Edits to a 94-residue minibinder against a lipocalin-like protein

The target is a lipocalin-like domain-containing protein from Flavobacteriales.

Target sequence: MKYLALLSLLATFALSSCNKYSEGPNFSLLTRKARITNDRVLESYTKDGTDLYDATYEMNLSIEKDGTYSKSIITPNLGQLQSTTSHGTWEFTESQASISLLEDGMLLGESYEIIMLKNNELKLRQTDFNNSDFDWKFYSN

Starting binder sequence: MKEYEFESPKVYIVAYIKIKKDEKIDKFAAILEITLIIKDSSDGGSSEESGIIKVSDKVDNEEIARKKAIEKLKKILKKLFEKLGEPIPDLDFD

Structure prediction before any mutation:
Amino acid sequence: MKYLALLSLLATFALSSCNKYSEGPNFSLLTRKARITNDRVLESYTKDGTDLYDATYEMNLSIEKDGTYSKSIITPNLGQLQSTTSHGTWEFTESQASISLLEDGMLLGESYEIIMLKNNELKLRQTDFNNSDFDWKFYSN
Amino acid sequence: MKEYEFESPKVYIVAYIKIKKDEKIDKFAAILEITLIIKDSSDGGSSEESGIIKVSDKVDNEEIARKKAIEKLKKILKKLFEKLGEPIPDLDFD
Repeated sequence: MKYLALLSLLATFALSSCNKYSEGPNFSLLTRKARITNDRVLESYTKDGTDLYDATYEMNLSIEKDGTYSKSIITPNLGQLQSTTSHGTWEFTESQASISLLEDGMLLGESYEIIMLKNNELKLRQTDFNNSDFDWKFYSN
Repeated sequence: MKEYEFESPKVYIVAYIKIKKDEKIDKFAAILEITLIIKDSSDGGSSEESGIIKVSDKVDNEEIARKKAIEKLKKILKKLFEKLGEPIPDLDFD
């Protein structure tokens, strides 16, 4: 009975943590904060599902538990790789349905809807005023 | 679509609220767009920041969606004017 009762408790806990994000996960034992804090690399960029990803473009996104983030963008320029890094603070918004990235020196944060927040995958969305969805999908090891 | 405008010695702000219906689930959500023009930037001229916020609550009523977006706008304006060191403007609007 001990192990059966424990299994029932775990199942109940798991069900209460599902379906916050439309593309998953269906189940996780990690908090949303634990899942979102990670070092990530951009895997895809789409507009309404159409691939806009440029293979010469690279983006790294690091989200830390202390409420800071950094974003590095690497692009070719005149035959050389150019790297820019920005820093700022992040926070959950909209009852954890979104995050806001406030770059240092800016007054307004950039708001992103969280579409998927798995242990190794993150999908962020911005919807423009014409209702087009721009999605950034990131992965981590 | 509803437009809001705020001006002070340091900034000019225009905000727009647009209500969108998700036909698949028959619910409403609001999109809040804010444009901020900083009049006395460190560069000796004006600078501009903008952002779009999808207010995430899917609700059955367009007016509730609008009220949620207005509440979000008021919160953003309060934080913004605190950062600027200016008096918070009259936020009694709808």

All structures and binding outcomes described here are computed predictions, and none comes from an experiment.

Design 1 makes the edit p.Ile53Val in the binder's fourth strand, where isoleucine grazes target Glu94 and Ser111. This binder is predicted to roughly match the starting design, which remains the running best. Valine rests against target Ser111, so a slightly smaller branched side chain appears sufficient.

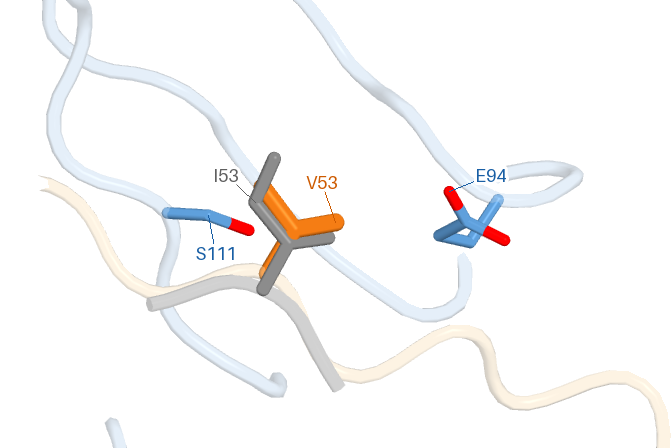
The edit p.Ile53Val beside target Glu94 and Ser111, with the old side chain gray, the new one orange and target residues blue. Each close-up shows one of several predicted models, with close polar atoms joined by dashes; the discussion ignores those that don't recur across predictions.

Design 2 combines p.Lys20Gln, p.Leu36Arg and p.Lys83Gly. Binder Lys20 contacts target Asn131, Leu36 meets target Leu107 and Leu108, and Lys83 lies against target Leu107. The predicted result is a large loss of affinity. No reliable binding arrangement emerges. A charge beside two leucines and a glycine in the helix are both plausible causes.

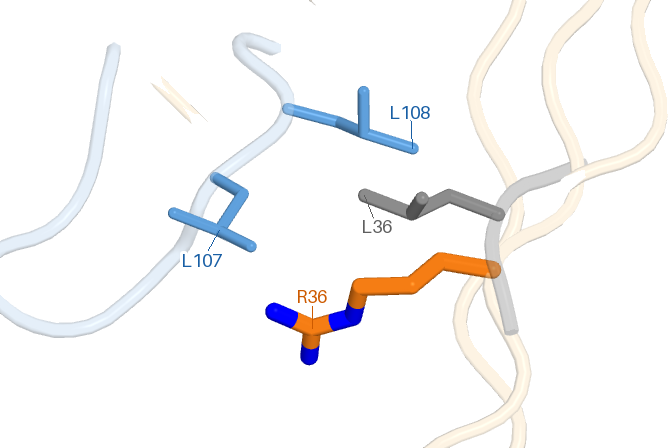
The edit p.Leu36Arg beside target Leu107 and Leu108.

Design 3 carries p.Ile31Trp, p.Glu49Ile and p.Val55Leu. Binder Ile31 contacts target Phe129, and Val55 brushes target Glu94. Binder Glu49 lies against target Met106 and Leu107 and hydrogen-bonds to the backbone of Leu107 and Leu108. The computed effect on binding is negative. The binder docks differently, with Trp31 against target Thr127, Asp128 and Phe129, while Ile49 and Leu55 make no lasting contact. Isoleucine cannot replace the glutamate's hydrogen bonds, which may contribute.

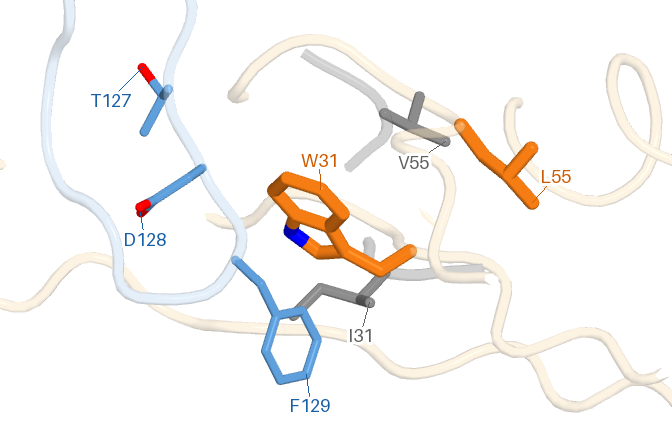
The edits p.Ile31Trp and p.Val55Leu with target Thr127, Asp128 and Phe129, the old binder overlaid on the new pose.

Design 4 introduces p.Ser50Tyr in the fourth strand, where serine lightly touches target Leu108 and Glu110. The tyrosine form is predicted to perform better than the running best and replaces it. Tyr50 only grazes target Leu108, so the contacts do not explain the gain.

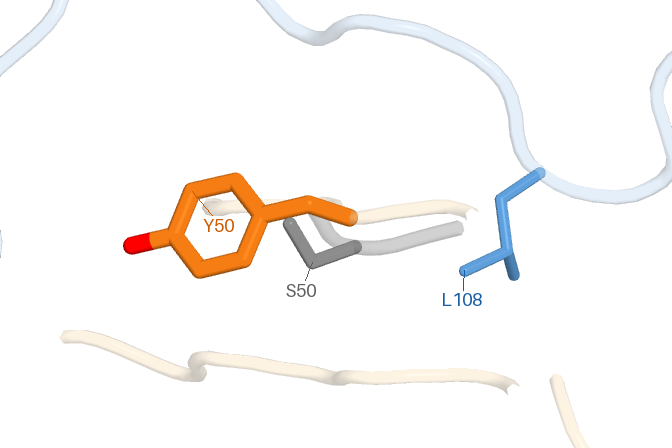
The edit p.Ser50Tyr beside target Leu108.

Design 5 adds p.Leu36Ile, p.Gly51Thr and p.Lys83Arg. Binder Leu36 contacts target Leu107 and Leu108, Gly51 skims the latter, and Lys83 rests on the former. With these edits, the modelled interaction is severely undermined. The binder sits differently: Ile36 has no lasting contact, Thr51 makes a backbone hydrogen bond to target Tyr45 and meets Phe134, and binder Arg83 hydrogen-bonds to target Thr75 and Gln82. The original arrangement may lack room for a side chain at binder position 51.

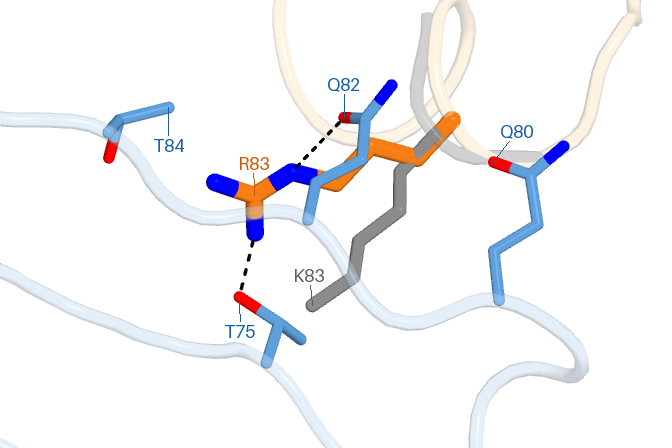
The edit p.Lys83Arg with target Thr75, Gln80, Gln82 and Thr84, the old binder overlaid on the new pose.

Design 6 makes p.Leu36Trp alone, replacing the third-strand leucine that meets target Leu107 and Leu108. Against the running best, it is expected to lose heavily on binding. The complex cannot be placed with confidence, which suggests that the indole ring is too bulky for this site.

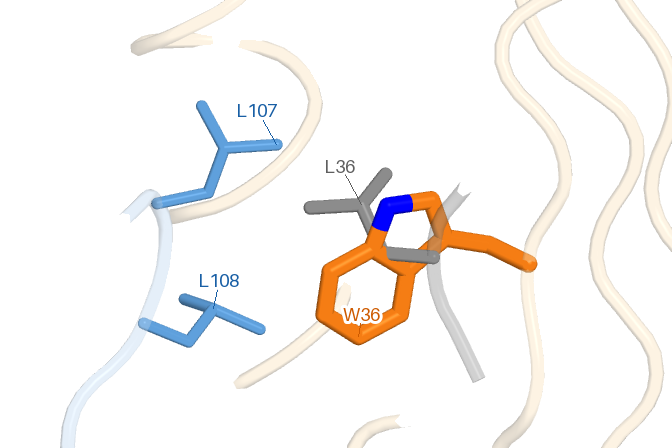
The edit p.Leu36Trp beside target Leu107 and Leu108.

Design 7 combines p.Ile52Leu, p.Ile53Asn and p.Ser56Arg. In the running best, Ile52 contacts target Gln126, Asp128 and Phe129, Ile53 rests on target Ser111, and Ser56 grazes target Glu94. This binder is predicted to underperform the running best. Leu52 keeps only target Asp128, Asn53 hydrogen-bonds to target Ser111, Arg56 reaches target Ala97, and binder Lys72 settles against target Glu94. These additions may not repay the packing lost with the two isoleucines.

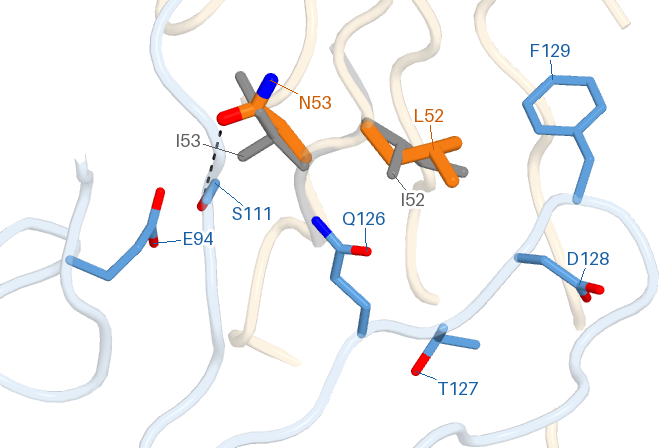
The edits p.Ile52Leu and p.Ile53Asn near target Ser111, Gln126, Asp128 and Phe129.

Design 8 makes p.Glu49Phe, replacing the glutamate that hydrogen-bonds to the backbone of target Leu107 and Leu108. The prediction is a large drop in affinity. No dependable pose is found. Although this target loop has hydrophobic side chains, its backbone probably needs a polar partner, and the ring may also crowd it.

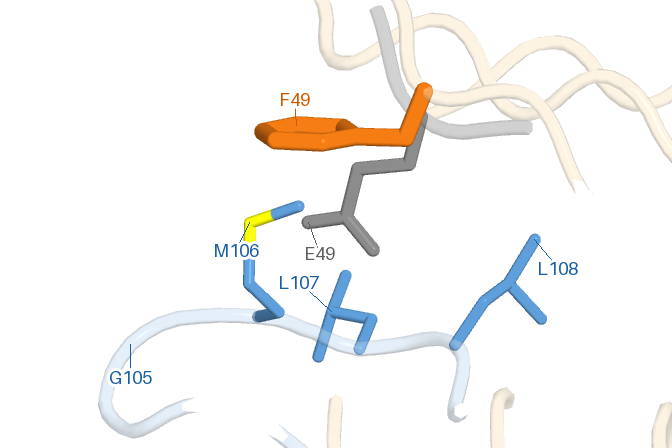
The edit p.Glu49Phe beside target Gly105 through Leu108, with the variant overlaid on the earlier pose.

Design 9 carries p.Lys20Gln, p.Lys54Ser and p.Lys83Phe. Binder Lys20 and Lys83 contact target Asn131 and Leu107 respectively, and Lys54 forms a salt bridge with target Glu113. The predicted effect on binding is strongly negative. The binder's placement is too uncertain to assign contacts. Losing the salt bridge could matter, but so could either other edit.

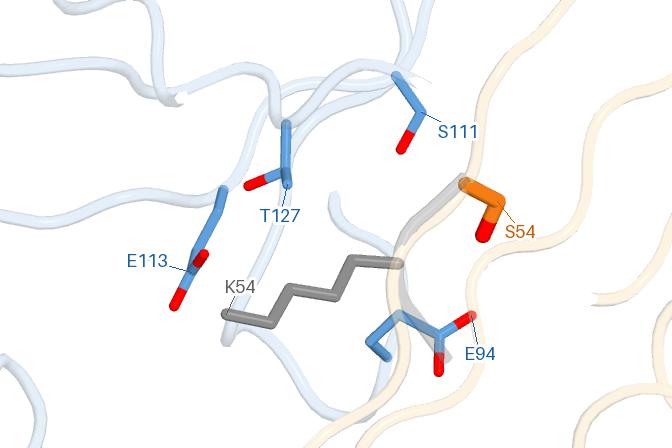
The edit p.Lys54Ser near target Glu94, Ser111, Glu113 and Thr127, with the variant overlaid on the earlier pose.

Design 10 introduces p.Ser46Leu at a fourth-strand position with no persistent target contact. The leucine form is computed to perform about on a par with the running best and is not kept. Leucine also fails to engage the target, which probably explains the tie.

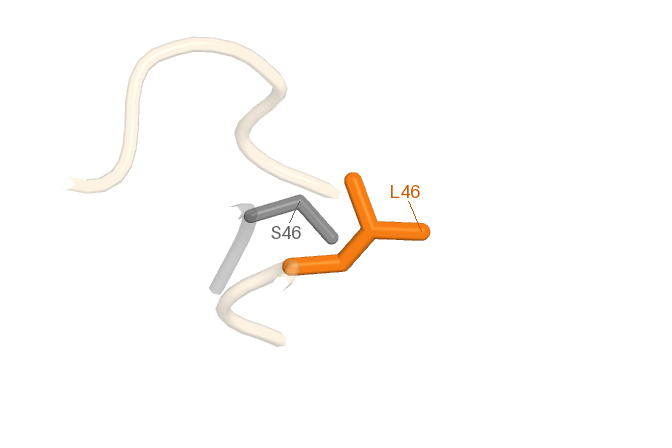
The edit p.Ser46Leu, with no target residue near enough to draw.

Design 11 combines p.Glu49Gln, p.Ser56Leu and p.Leu84Thr. Binder Glu49 holds the target loop from Met106 to Leu108, while Ser56 and Leu84 brush target Glu94 and Leu107 respectively. With these edits, the predicted interaction is weakened. Gln49 keeps the hydrogen bonds but loses packing against target Leu107, which Thr84 still grazes. Leu56 makes a backbone hydrogen bond to target Glu94 and also contacts Ala97 and Glu113. The glutamate's charge may matter, although that edit is not isolated.

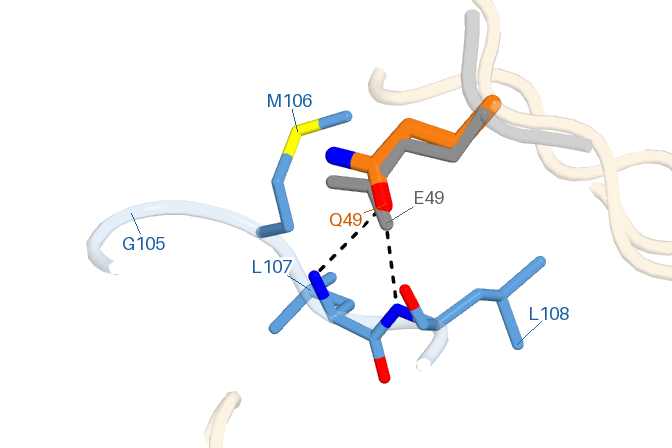
The edit p.Glu49Gln beside target Gly105 through Leu108.

Design 12 carries p.Glu33Asp, p.Glu49Tyr and p.Lys83Asn. Binder Glu33 lies against target Phe129, and Glu49 and Lys83 both engage the loop around target Leu107. Against the running best, it is predicted to lose by a wide margin. No trustworthy pose results. As in design 8, an aromatic ring at binder position 49 could be enough to explain this.

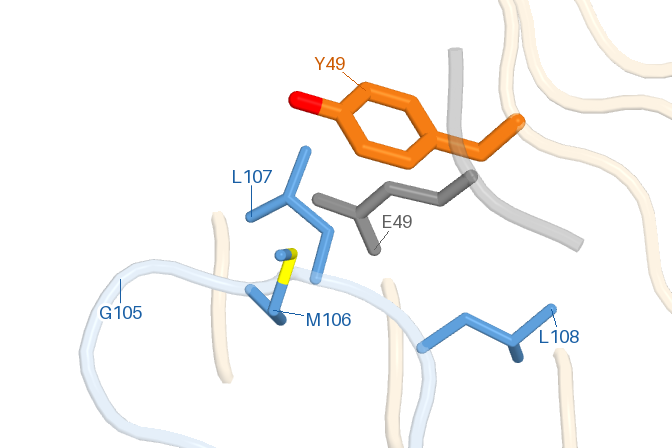
The edit p.Glu49Tyr beside target Gly105 through Leu108.

Design 13 makes p.Leu36Val, p.Lys72His and p.Lys79Arg. Binder Leu36 meets target Leu107 and Leu108. In the binder's helix, Lys72 forms a salt bridge with target Glu94, and Lys79 grazes target Glu91. This binder is expected to underperform the running best. Val36 loses target Leu107 and His72 loses the salt bridge. These losses apparently outweigh a new bridge from Arg79 to target Glu91 and a hydrogen bond from binder Lys83 to the backbone of target Met106.

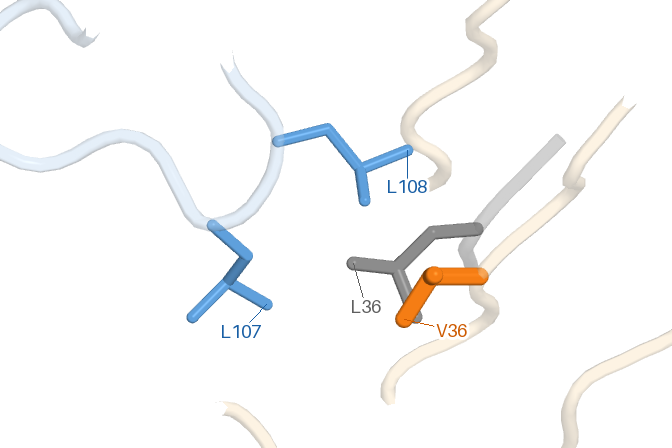
The edit p.Leu36Val beside target Leu107 and Leu108.

Design 14 combines p.Tyr16His, p.Glu33Leu and p.Ile53Ala. Binder Tyr16 and Glu33 contact target Phe129, and Ile53 rests on target Ser111. The predicted result is a loss of affinity. The pose shifts, with His16 and Leu33 still against target Phe129 but Ala53 scarcely reaching target Ser111. The smaller side chains at binder positions 16 and 53 may fill the interface less well.

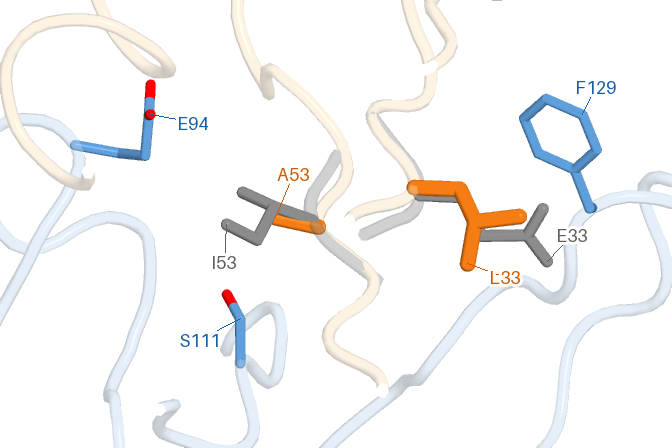
The edits p.Ile53Ala and p.Glu33Leu near target Glu94, Ser111 and Phe129.

Design 15 carries p.Lys20Phe, p.Leu36Ile and p.Lys72Arg. Binder Lys20 contacts target Asn131, Leu36 meets target Leu107 and Leu108, and Lys72 pairs with target Glu94. The computed effect on binding is positive, and this becomes the running best. All those contacts persist, Arg72 also reaches target Thr93, and binder Lys83 hydrogen-bonds to the backbone of target Met106. Arginine's longer reach with the same charge may help, though no single edit can be credited.

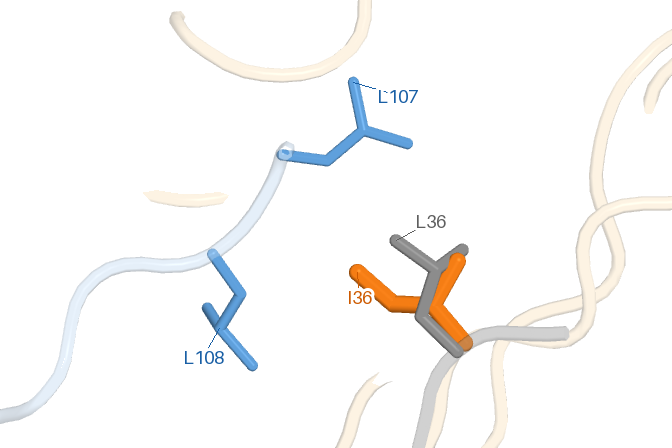
The edit p.Leu36Ile beside target Leu107 and Leu108.

Design 16 adds p.Leu32Ile, p.Asp43Thr and p.Lys83Arg. Binder Leu32 and Asp43 have no lasting target contact, while Lys83 rests on target Leu107 and bonds to the backbone of Met106. This form is predicted to perform better than the running best, and all three edits are carried forward. Arg83 lies against target Leu102 and Leu107 and hydrogen-bonds to the latter's backbone. Ile32 grazes target Phe129, and Thr43 stays unengaged. Elsewhere, binder Phe20 and Ile31 gain contacts with target Asn130 and Asn131 respectively, and binder Ser56 gains a backbone hydrogen bond to target Glu94. The arginine is a plausible contributor, though it is not tested alone.

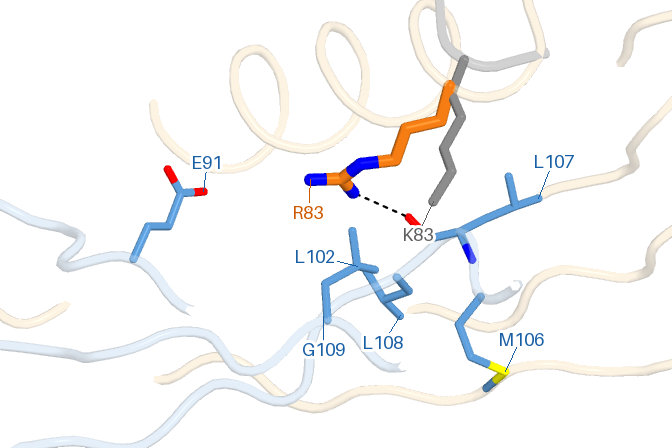
The edit p.Lys83Arg near target Leu102, Met106, Leu107 and Leu108.

Design 17 combines p.Tyr16Lys, p.Gly51Thr and p.Leu80Val. Binder Tyr16 contacts target Phe129, Gly51 skims target Leu108, and Leu80 meets target Leu107. With these edits, the modelled interaction is greatly weakened. The binder finds no reliable placement. Reduced packing at both hydrophobic sites and crowding by the threonine are all possible causes.

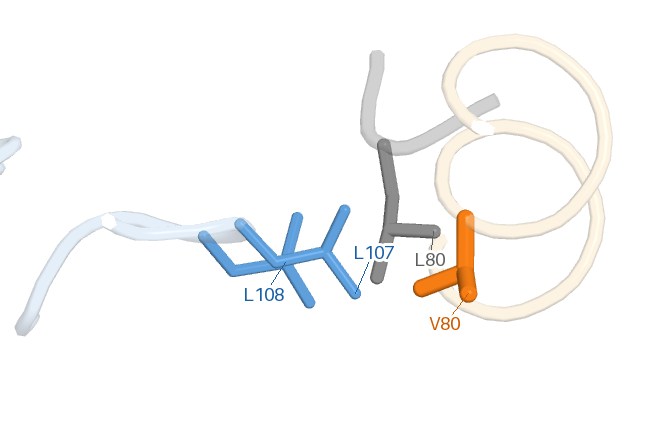
The edit p.Leu80Val beside target Leu107 and Leu108.

Design 18 makes p.Gly51Thr, p.Ile53Val and p.Ser56Thr. Binder Gly51 grazes target Leu108, Ile53 rests on target Ser111, and Ser56 hydrogen-bonds to target Glu94. Against the running best, it is predicted to lose heavily on binding. No pose is well supported. Suspicion falls on p.Gly51Thr, since p.Ile53Val alone is about neutral in design 1 and all three designs with Thr51 fare far worse.

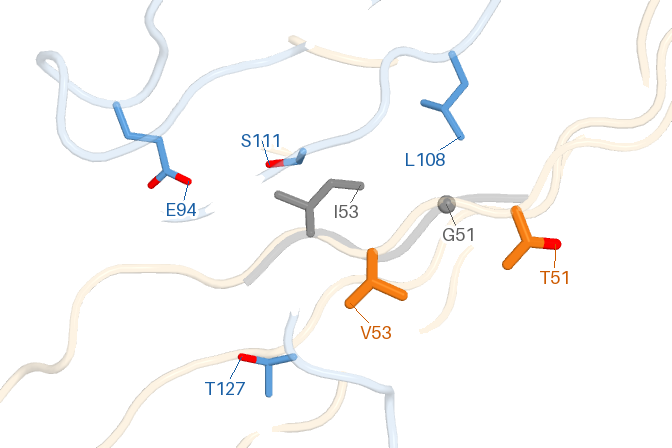
The edits p.Ile53Val and p.Gly51Thr near target Glu94, Leu108, Ser111 and Thr127, with the variant overlaid on the earlier pose.

The overall best is design 16, which carries p.Lys20Phe, p.Leu32Ile, p.Leu36Ile, p.Asp43Thr, p.Ser50Tyr, p.Lys72Arg and p.Lys83Arg. It is predicted to bind far better than the starting design, and its interface is modelled with confidence.

Final binder sequence: MKEYEFESPKVYIVAYIKIFKDEKIDKFAAIIEITIIIKDSSTGGSSEEYGIIKVSDKVDNEEIARKKAIERLKKILKKLFERLGEPIPDLDFD

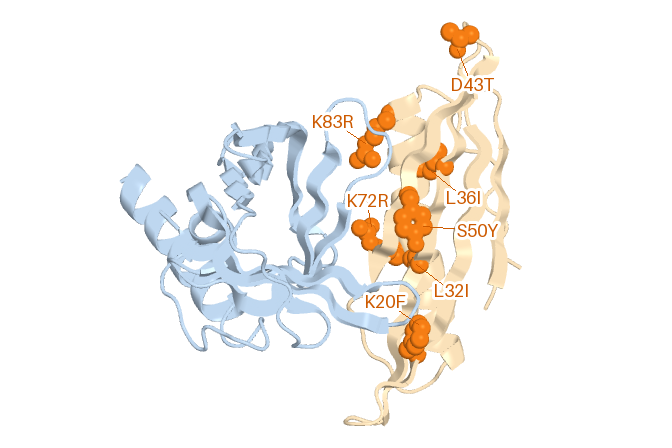
The whole final complex, with the target pale blue, the binder pale orange and side chains that differ from the start as orange spheres.

The predictions favor a binder that meets the target's Leu107 and Leu108 loop with both hydrophobic packing and hydrogen bonds to its backbone. Binder Ile34, Ile36, Ile38, Leu80 and Leu84 supply the packing, and Glu49 and Arg83 supply the bonds. Position 36 suits leucine or isoleucine. Tyrosine is favored over serine at position 50, for no evident contact reason.

At the second target loop, binder Met1, Tyr16, Lys18, Ile31, Glu33 and Ile52 surround target Phe129 with rings and aliphatic stretches. Lys18 also bonds to its backbone, and Phe20 covers target Asn130 and Asn131. The favored design further places positive Arg72 and Lys79 opposite target Glu94 and Glu91, a small polar Ser56 beside target Glu94, and a branched hydrophobic residue at position 53 against target Ser111.

The predictions most clearly disfavor tryptophan at binder position 36 and phenylalanine at 49, each tested alone. Less directly, the combined edits argue against other replacements of Glu49, arginine or valine at 36, threonine in place of Gly51, and loss of positive charge at 72 or 83.